An isoleucine in a surface loop, just past two consecutive glycines, a tryptophan and a tyrosine, is the landmark of this site on a rubredoxin-like domain-containing protein from Bacteroidota. The binder is a nanobody (VHH) of 119 residues. All structures and binding effects described here are model predictions, and experiments might show otherwise.

Target sequence: MVTPHYTEEYYCTKCKESKNRFDVDKTWICPVCGSYVHIRIITEDKDQACIRILPKDLKPDDYILMNRNDQYRQIFAVKELDDKIQLNVEKYGSWRIPKNMYVLKLIGGWYIKKAGGKL

Starting nanobody: QVQLVESGGGLVQPGGSLRLSCAASGFILKFFNMYWVRQAPGKGPEWLSHMFFLGGSTKYTDSVKGRFTISRDNAKNTLYLQMNSLKPDDTAVYYCVARMNFDEGTLYWGQGTQVTVSS

Co-folded model of the target and the binder:
């Protein structure tokens, strides 16, 4: 039996370029234009676009992915604590995380393929 | 390939009702922001209703608020517009629209379905 796998692909929509993880994984912004890098989340049941952002930039009604095998969950509140950010998360409760921990935020489905295989 | 196919238009008397359908293929509809747009002869497009991805959040322009209802059936990959209390001013071609790319604003339009409201 093959274990399910999780992969990420990285793309800058403004530069129209795929990115290597190593070039983006410190800040999750495009080093050329400063836009959020779009991350294609691929599993057996996922093919959606996310960005990685800091918890302080999340807002109520955003959807996040807490774990690779989880469903996307809506957040209901963002509370700044002294040393952490608390997210109130659909069907989870309070999730307290370091202020510098990047969170996957869902931004929609992955770009629909056109003839020719590109965005 | 992406297709959006509208149906359910036709001739109806003032005060009547119609339900438009938009069958989507080539993408999973619930992960995309979806819209209904109409265009009357000699007028620009009017953006009527918006359904945000995954969430139940919906928005309506003032001219249709209270009379039209956008909805989605995820199992059928189909978007709907229930139109009640129709007026002659509602006469137009109605389009289903998907926003493909959050940052670039790329839109996929269906071919449209004609709605005519007259005595």
């Amino acid at each position: 039996m093959v274990t399910p796998h999780y992969t990420e692909e990285y793309y800058c929509t403004k530069c129209k370029e795929s990115k290597n993880r190593f070039d983006v994984d410190k800040t999750w912004i495009c080093p050329v234009c400063g836009s959020y890098v779009h991350i294609r989340i691929i599993t057996e049941d996922k093919d959606q676009a996310c960005i990685r952002i800091l918890p302080k930039d999340l807002k109520p009604d955003d959807y996040i992915l807490m774990n690779r095998n989880d469903q996307y969950r809506q957040i209901f509140a963002v509370k700044e604590l002294d040393d952490k950010i608390q997210l109130n998360v659909e069907k989870y409760g309070s999730w307290r995380i370091p202020k510098n921990m990047y969170v996957l935020k869902l931004i929609g489905g992955w770009y629909i393929k056109k003839a020719g295989g590109k965005l | 390939q992406v297709q959006l196919v509208e149906s359910g238009g036709g001739l109806v008397q003032p005060g009547g009702s119609l339900r438009l359908s938009c069958a989507a293929s080539g993408f999973i509809l619930k992960f995309f922001n979806m819209y209904w747009v109409r265009q009357a002869p000699g007028k620009g497009p009017e953006w009527l209703s918006h359904m945000f991805f995954l969430g139940g959040s919906t928005k309506y322009t003032d001219s249709v608020k209270g009379r039209f209802t956008i909805s989605r059936d995820n199992a059928k990959n189909t978007l709907y517009l229930q139109m009640n209390s129709l007026k002659p001013d509602d006469t137009a071609v109605y389009y289903c629209v998907a926003r493909m790319n959050f940052d670039e604003g790329t839109l996929y339009w269906g071919q449209g379905t004609q709605v005519t409201v007259s005595s």

Residues are numbered sequentially along each chain, not by an antibody scheme. In the starting design, the nanobody's Val2, Phe27, Phe32 and Met100 gather around that isoleucine, target Ile112. Its Phe31 lies against target Gln48 and Tyr72 and forms a main-chain hydrogen bond with Gly109. From CDR2, Phe53 covers the target strand from Leu106 to Gly108, and Leu54 meets Tyr63 and Leu106. Every substitution is made in the nanobody, and each mutant is compared with the baseline, the best design up to that point.

With M100D, the nanobody is predicted to bind the target far less avidly. Met100, in CDR3, rests on target Tyr111 and Ile112, whereas the mutant yields no reliable model of the complex. Aspartate is shorter and charged, and it would probably shed water against these largely nonpolar side chains with little in return. The starting design remains the baseline.

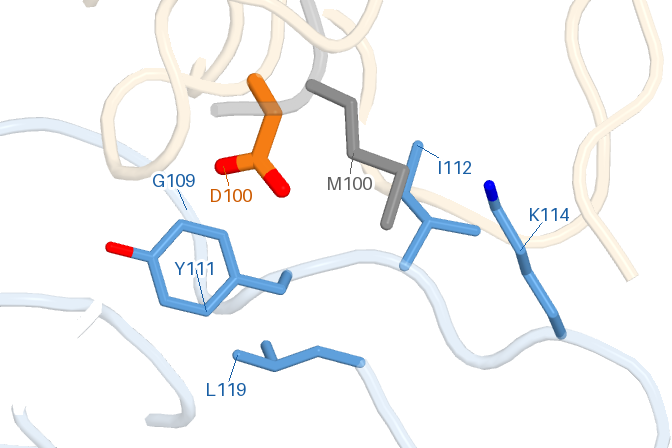
M100D laid onto the earlier pose near target Tyr111 and Ile112, with the old side chain gray, the new one orange and target residues blue. Only one of the repeated predictions is pictured each time, with dashes for its possible hydrogen bonds; the text goes by what most predictions agree on, which may be fewer bonds.

The mutant combining F32Y and N101V is predicted to be a stronger binder than the baseline. In CDR1, Tyr32 keeps the phenylalanine's contacts with target Gly109 and Ile112 and adds a hydrogen bond to the Trp110 backbone. In CDR3, Asn101 only grazes target Tyr111, while Val101 settles onto Ile107 and Gly108. The pose also shifts, and this comparison cannot divide the gain between the substitutions. Both are carried into the new baseline.

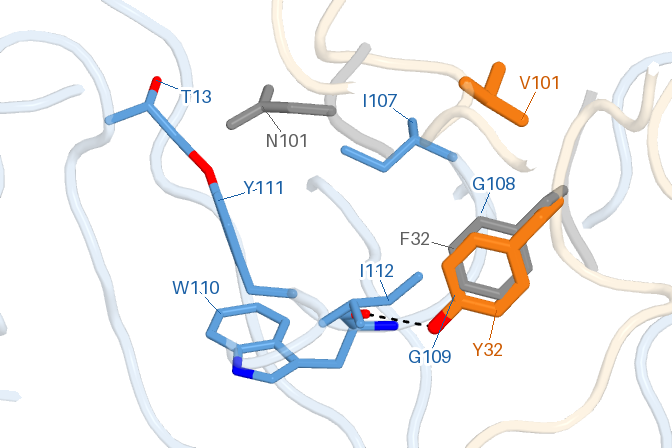
F32Y and N101V beside the target segment from Ile107 to Ile112.

The mutant carrying L54R and V101I is expected to bind much less avidly than the baseline. Leu54 in CDR2 lies on target Tyr63, and Val101 on Ile107 and Gly108, but after the substitutions the nanobody cannot be placed with confidence. Arginine brings length and charge to a nonpolar contact, and isoleucine adds bulk close to the target backbone. Either could be responsible, and neither is kept.

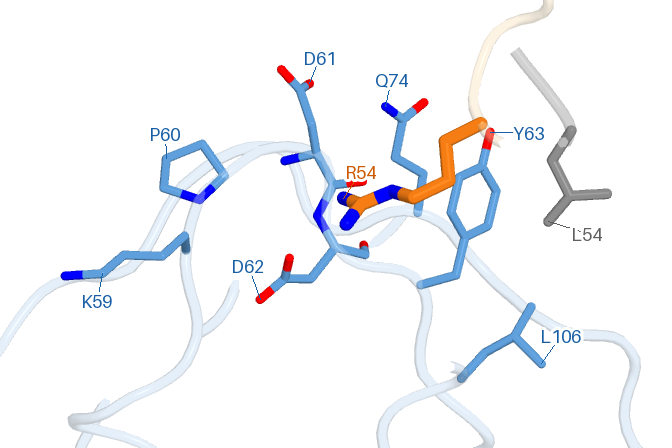
L54R laid onto the earlier pose near target Tyr63, Gln74 and Leu106.

Evaluated alone, the reversion Y32F is expected to bind more weakly than the baseline. Without the hydroxyl, the hydrogen bond to the target's Trp110 backbone disappears, and the ring retains Gly109 but leaves Ile112. The pose shifts, and the nanobody's Phe102 loses target His38 and Ala49. The hydroxyl thus appears to help set the orientation of the whole nanobody, with effects that reach CDR3. Tyr32 stays.

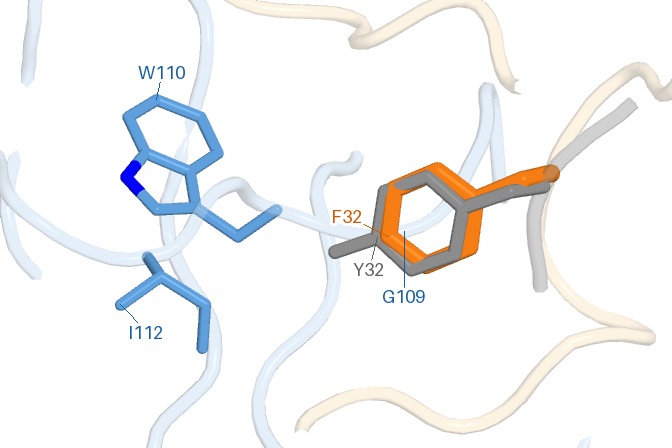
Y32F beside target Gly109, Trp110 and Ile112.

With Y32L, the nanobody is modelled as binding far less avidly. No dependable pose remains in which to look for the tyrosine's contacts with target Gly109, Trp110 and Ile112. Leucine is hydrophobic but lacks both the hydroxyl and the flat ring. Since phenylalanine costs less, the ring itself probably matters, perhaps because it can lie close against a glycine. The baseline is unchanged.

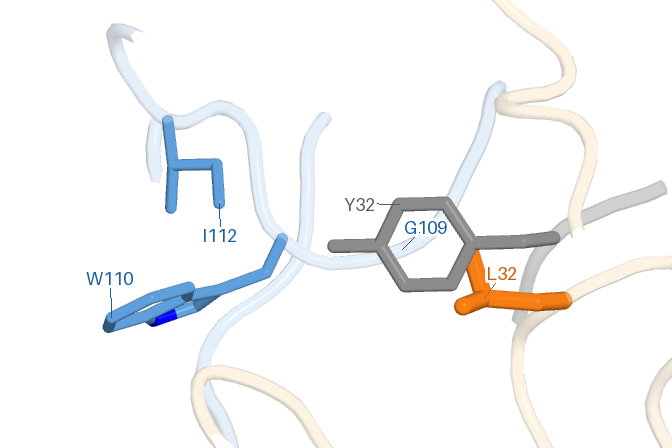
Y32L beside target Gly109, Trp110 and Ile112.

The V101R mutant is a weaker binder than the baseline in the prediction. Arg101 leaves the valine's place on target Ile107 and Gly108 and reaches Thr13 and Tyr111, forming a hydrogen bond with the latter. That bond brings no net benefit, possibly because confining a long, charged side chain costs more than the bond returns. Val101 is retained.

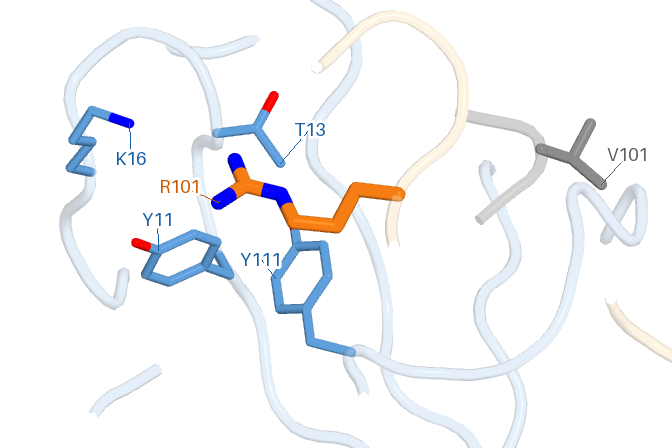
V101R near target Thr13 and Tyr111, with the old binder laid onto the new pose.

The mutant with F31D and Y32F is predicted to bind far less avidly than the baseline. Phe31 ordinarily sits among target Gln48, Tyr72 and Leu106 with its backbone bonded to Gly109, and Tyr32 holds the adjoining loop; the mutant has no credible pose. Y32F alone causes a smaller loss, which points to an added penalty from aspartate, plausibly because a small carboxylate cannot replace the ring's broad contact. Both substitutions are discarded.

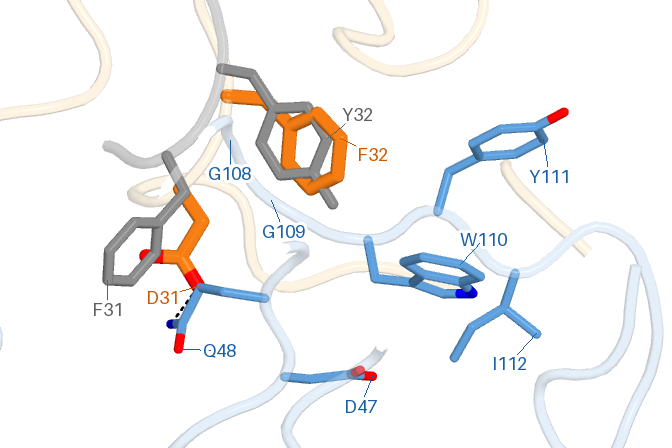
F31D and Y32F near target Asp47, Gln48 and the segment from Gly108 to Ile112.

The M100S mutant is computed to bind more weakly than the baseline. Met100, which in this baseline lies on target Tyr111, gives way to a serine that merely brushes Gly109. Together with the aspartate result, this suggests that the position needs a long nonpolar side chain to reach the aromatic ring. Methionine stays.

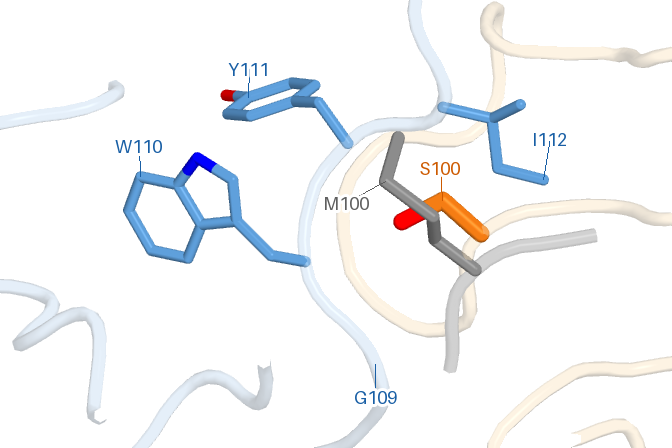
M100S beside target Gly109, Trp110, Tyr111 and Ile112.

With V101A, the nanobody is expected to bind the target about as before. Alanine makes only glancing contact with target Ile107 and Gly108, where valine fits snugly, so that packing seems to contribute little. Given the loss with arginine, being compact and uncharged may matter more here than filling the space. With no clear gain, the baseline keeps Val101.

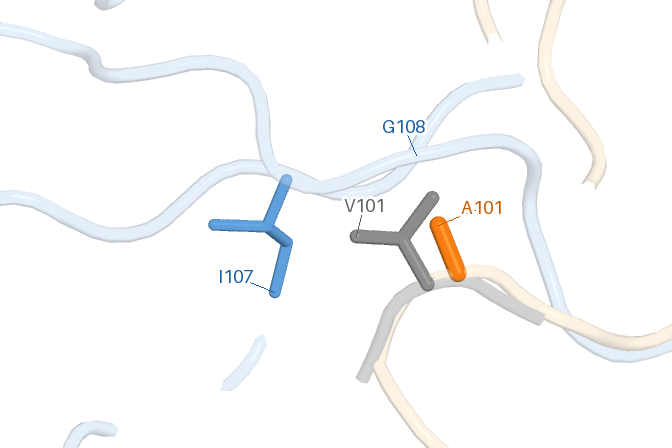
V101A beside target Ile107 and Gly108.

The F53D mutant is predicted to be a much weaker binder than the baseline. Phe53 covers target Leu106 and Gly108, and with aspartate the complex is no longer modelled convincingly. A leucine and a glycine offer no side-chain partner for a carboxylate, so burying the charge is a likely cause. The substitution is dropped.

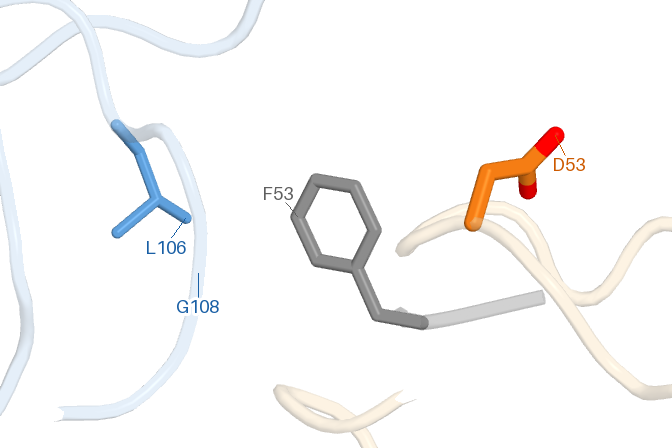
F53D beside target Leu106 and Gly108.

The F102T mutant is expected to bind less avidly than the baseline. From CDR3, the Phe102 ring spans target His38, Ala49, Ile107 and Tyr111, of which threonine keeps only His38. A short, partly polar side chain apparently cannot bridge the strands and the loop that meet here. Phe102 is retained.

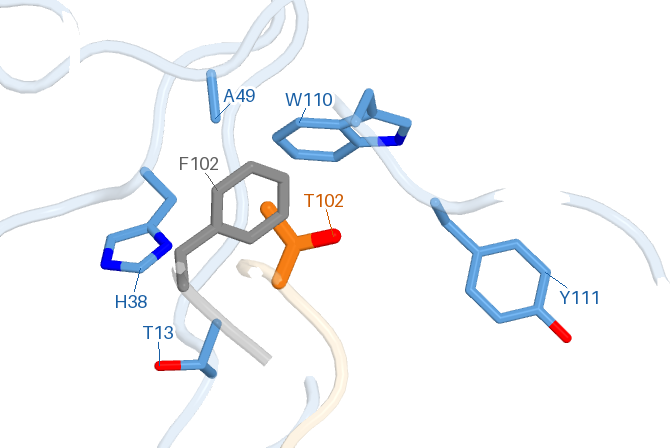
F102T near target His38, Ala49 and Tyr111, with the old binder laid onto the new pose.

Evaluated together, Y32Q and M34T give a mutant expected to bind far more weakly than the baseline, and its placement on the target is unresolved. Glutamine can form hydrogen bonds but lacks the ring that Tyr32 sets against target Gly109 and Ile112. Met34 has no consistent target contact, though replacing it could disturb the support beneath CDR1. The effects cannot be separated, and neither substitution is kept.

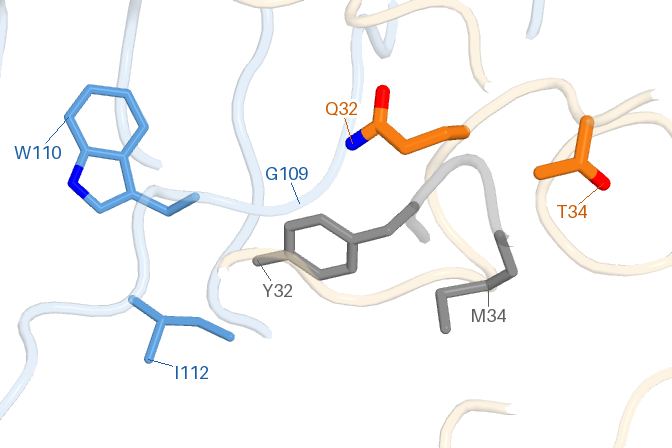
Y32Q and M34T, with target Gly109, Trp110 and Ile112.

With F53I, the nanobody is predicted to bind the target more avidly. Ile53 only skims target Ile107 and Gly108, whereas phenylalanine lies on Leu106 and Gly108, so the local contacts do not explain the gain. New contacts appear in CDR3, where Phe102 reaches target Trp110 and Asp103 both leans on Tyr111 and hydrogen-bonds to it. A smaller side chain that, unlike aspartate, remains nonpolar may let CDR3 seat more closely. This mutant becomes the baseline.

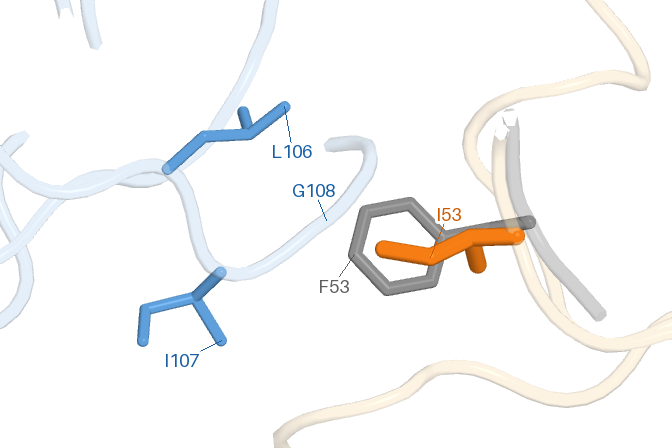
F53I beside target Leu106, Ile107 and Gly108.

The F27K mutant is a much weaker binder than the baseline according to the prediction. Phe27 in CDR1 rests against target Ile112, and lysine leaves the nanobody without a well-defined pose. A flexible, charged side chain probably disrupts the hydrophobic cluster around that isoleucine and may also alter the shape of CDR1. Phe27 stays.

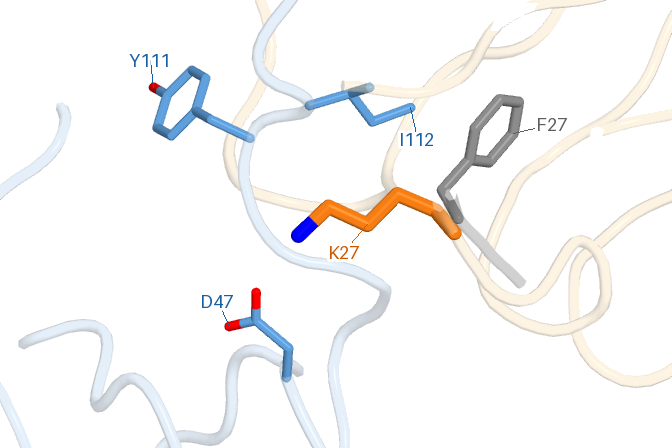
F27K laid onto the earlier pose near target Asp47, Tyr111 and Ile112.

The mutant pairing F31Y with I53F is predicted to bind less avidly than the baseline. Tyr31 preserves the phenylalanine's contacts with target Gln48, Tyr72 and Leu106 and the main-chain bond to Gly109. The restored Phe53 presses on target Gly108, and the hydrogen bond from the nanobody's Asp103 to target Tyr111 is lost. Undoing F53I could account for the decline, although a contribution from Tyr31 is not excluded. Neither is adopted.

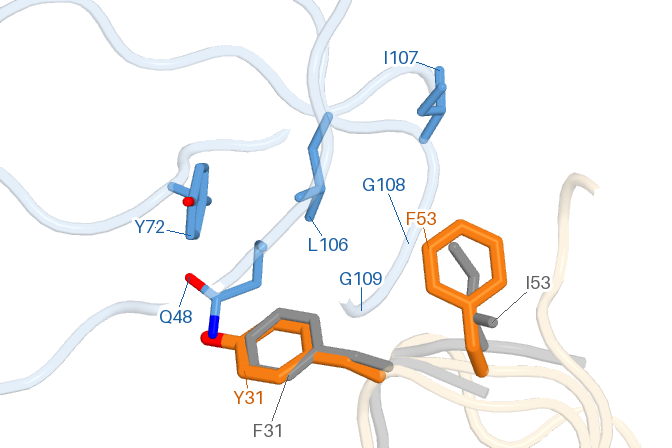
F31Y and I53F near target Gln48, Tyr72 and the segment from Leu106 to Gly109.

The G55P mutant is computed to bind far more weakly than the baseline and has no trustworthy pose. Gly55 makes only marginal contact with target Tyr63, too little to explain the loss. Glycine permits backbone angles that proline cannot adopt, so the substitution may distort the CDR2 turn that presents Ile53 and Leu54. Glycine is retained.

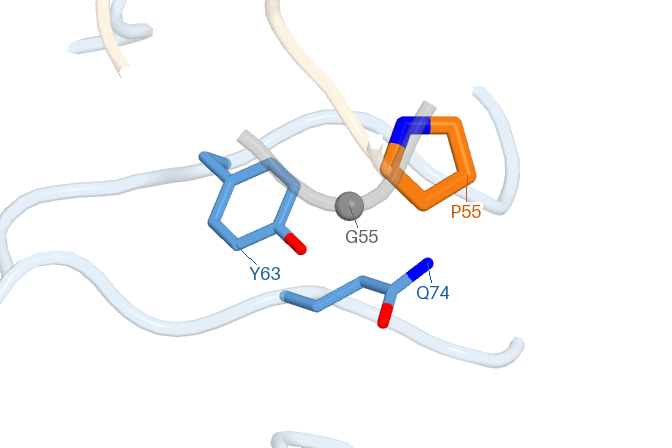
G55P laid onto the earlier pose near target Tyr63 and Gln74.

With F31Y and F102Y, the nanobody is expected to bind far less avidly. Tyr31 again keeps the contacts of Phe31, but Tyr102 has no stable hold on the target, where Phe102 touches Thr13, His38, Ala49, Ile107, Trp110 and Tyr111. The nanobody's Met100 gains target Ile112, while its Tyr108 loses both packing and a hydrogen bond to the backbone of that residue. The contacts suggest that the hydroxyl at 102 is poorly accommodated, though F102Y is not tested alone. The baseline stands.

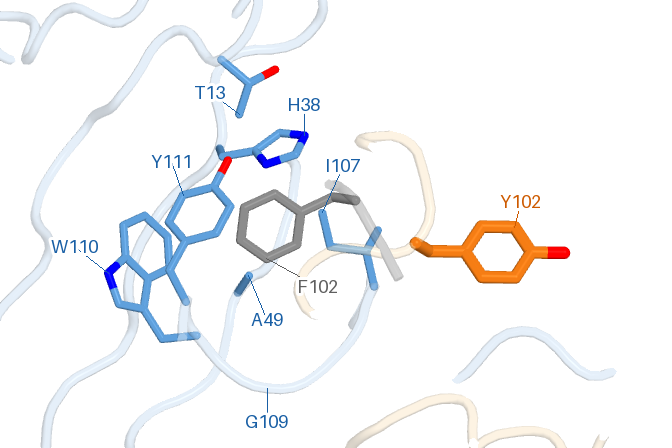
F31Y and F102Y, with target Thr13, His38, Ala49, Ile107, Trp110 and Tyr111.

The best design overall carries F32Y, F53I and N101V. It is predicted to bind far better than the starting nanobody, and its interface is modelled with moderate confidence.

Final nanobody: QVQLVESGGGLVQPGGSLRLSCAASGFILKFYNMYWVRQAPGKGPEWLSHMFILGGSTKYTDSVKGRFTISRDNAKNTLYLQMNSLKPDDTAVYYCVARMVFDEGTLYWGQGTQVTVSS

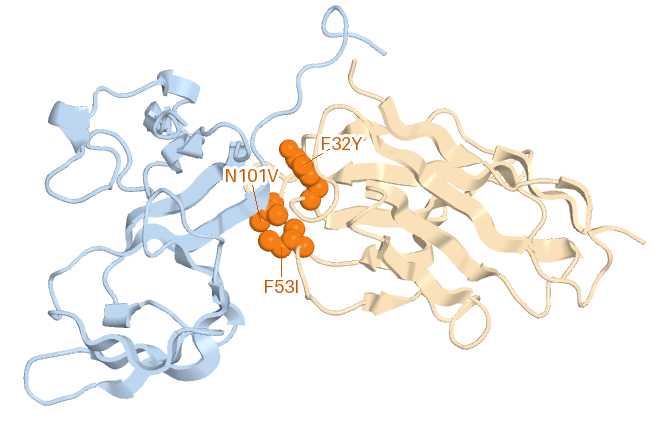
The whole final complex, with the target pale blue, the binder pale orange and the side chains that differ from the start as orange spheres.

The predictions favor a binder that surrounds the target's Leu106 to Ile112 segment with nonpolar side chains and hydrogen-bonds to its backbone. Tyrosine suits binder position 32, with a ring for target Gly109 and Ile112 and a hydroxyl for the Trp110 backbone. Phenylalanine suits position 27 against Ile112, position 31 against Gln48, Tyr72 and Leu106, and position 102 in the hollow lined by His38, Ala49, Ile107, Trp110 and Tyr111. Position 100 favors methionine's long nonpolar reach, position 53 prefers isoleucine to phenylalanine, and position 101 accepts valine or alanine. Leu54 on target Tyr63 and Leu106, Asp103 on Tyr111, and Val2 and Tyr108 on Ile112 complete the modelled interface, though none is varied alone. The predictions argue against charge at binder positions 27, 31, 53, 100 and 101, loss of the ring at 32 or 102, proline at 55 and, less certainly, an added hydroxyl at 102.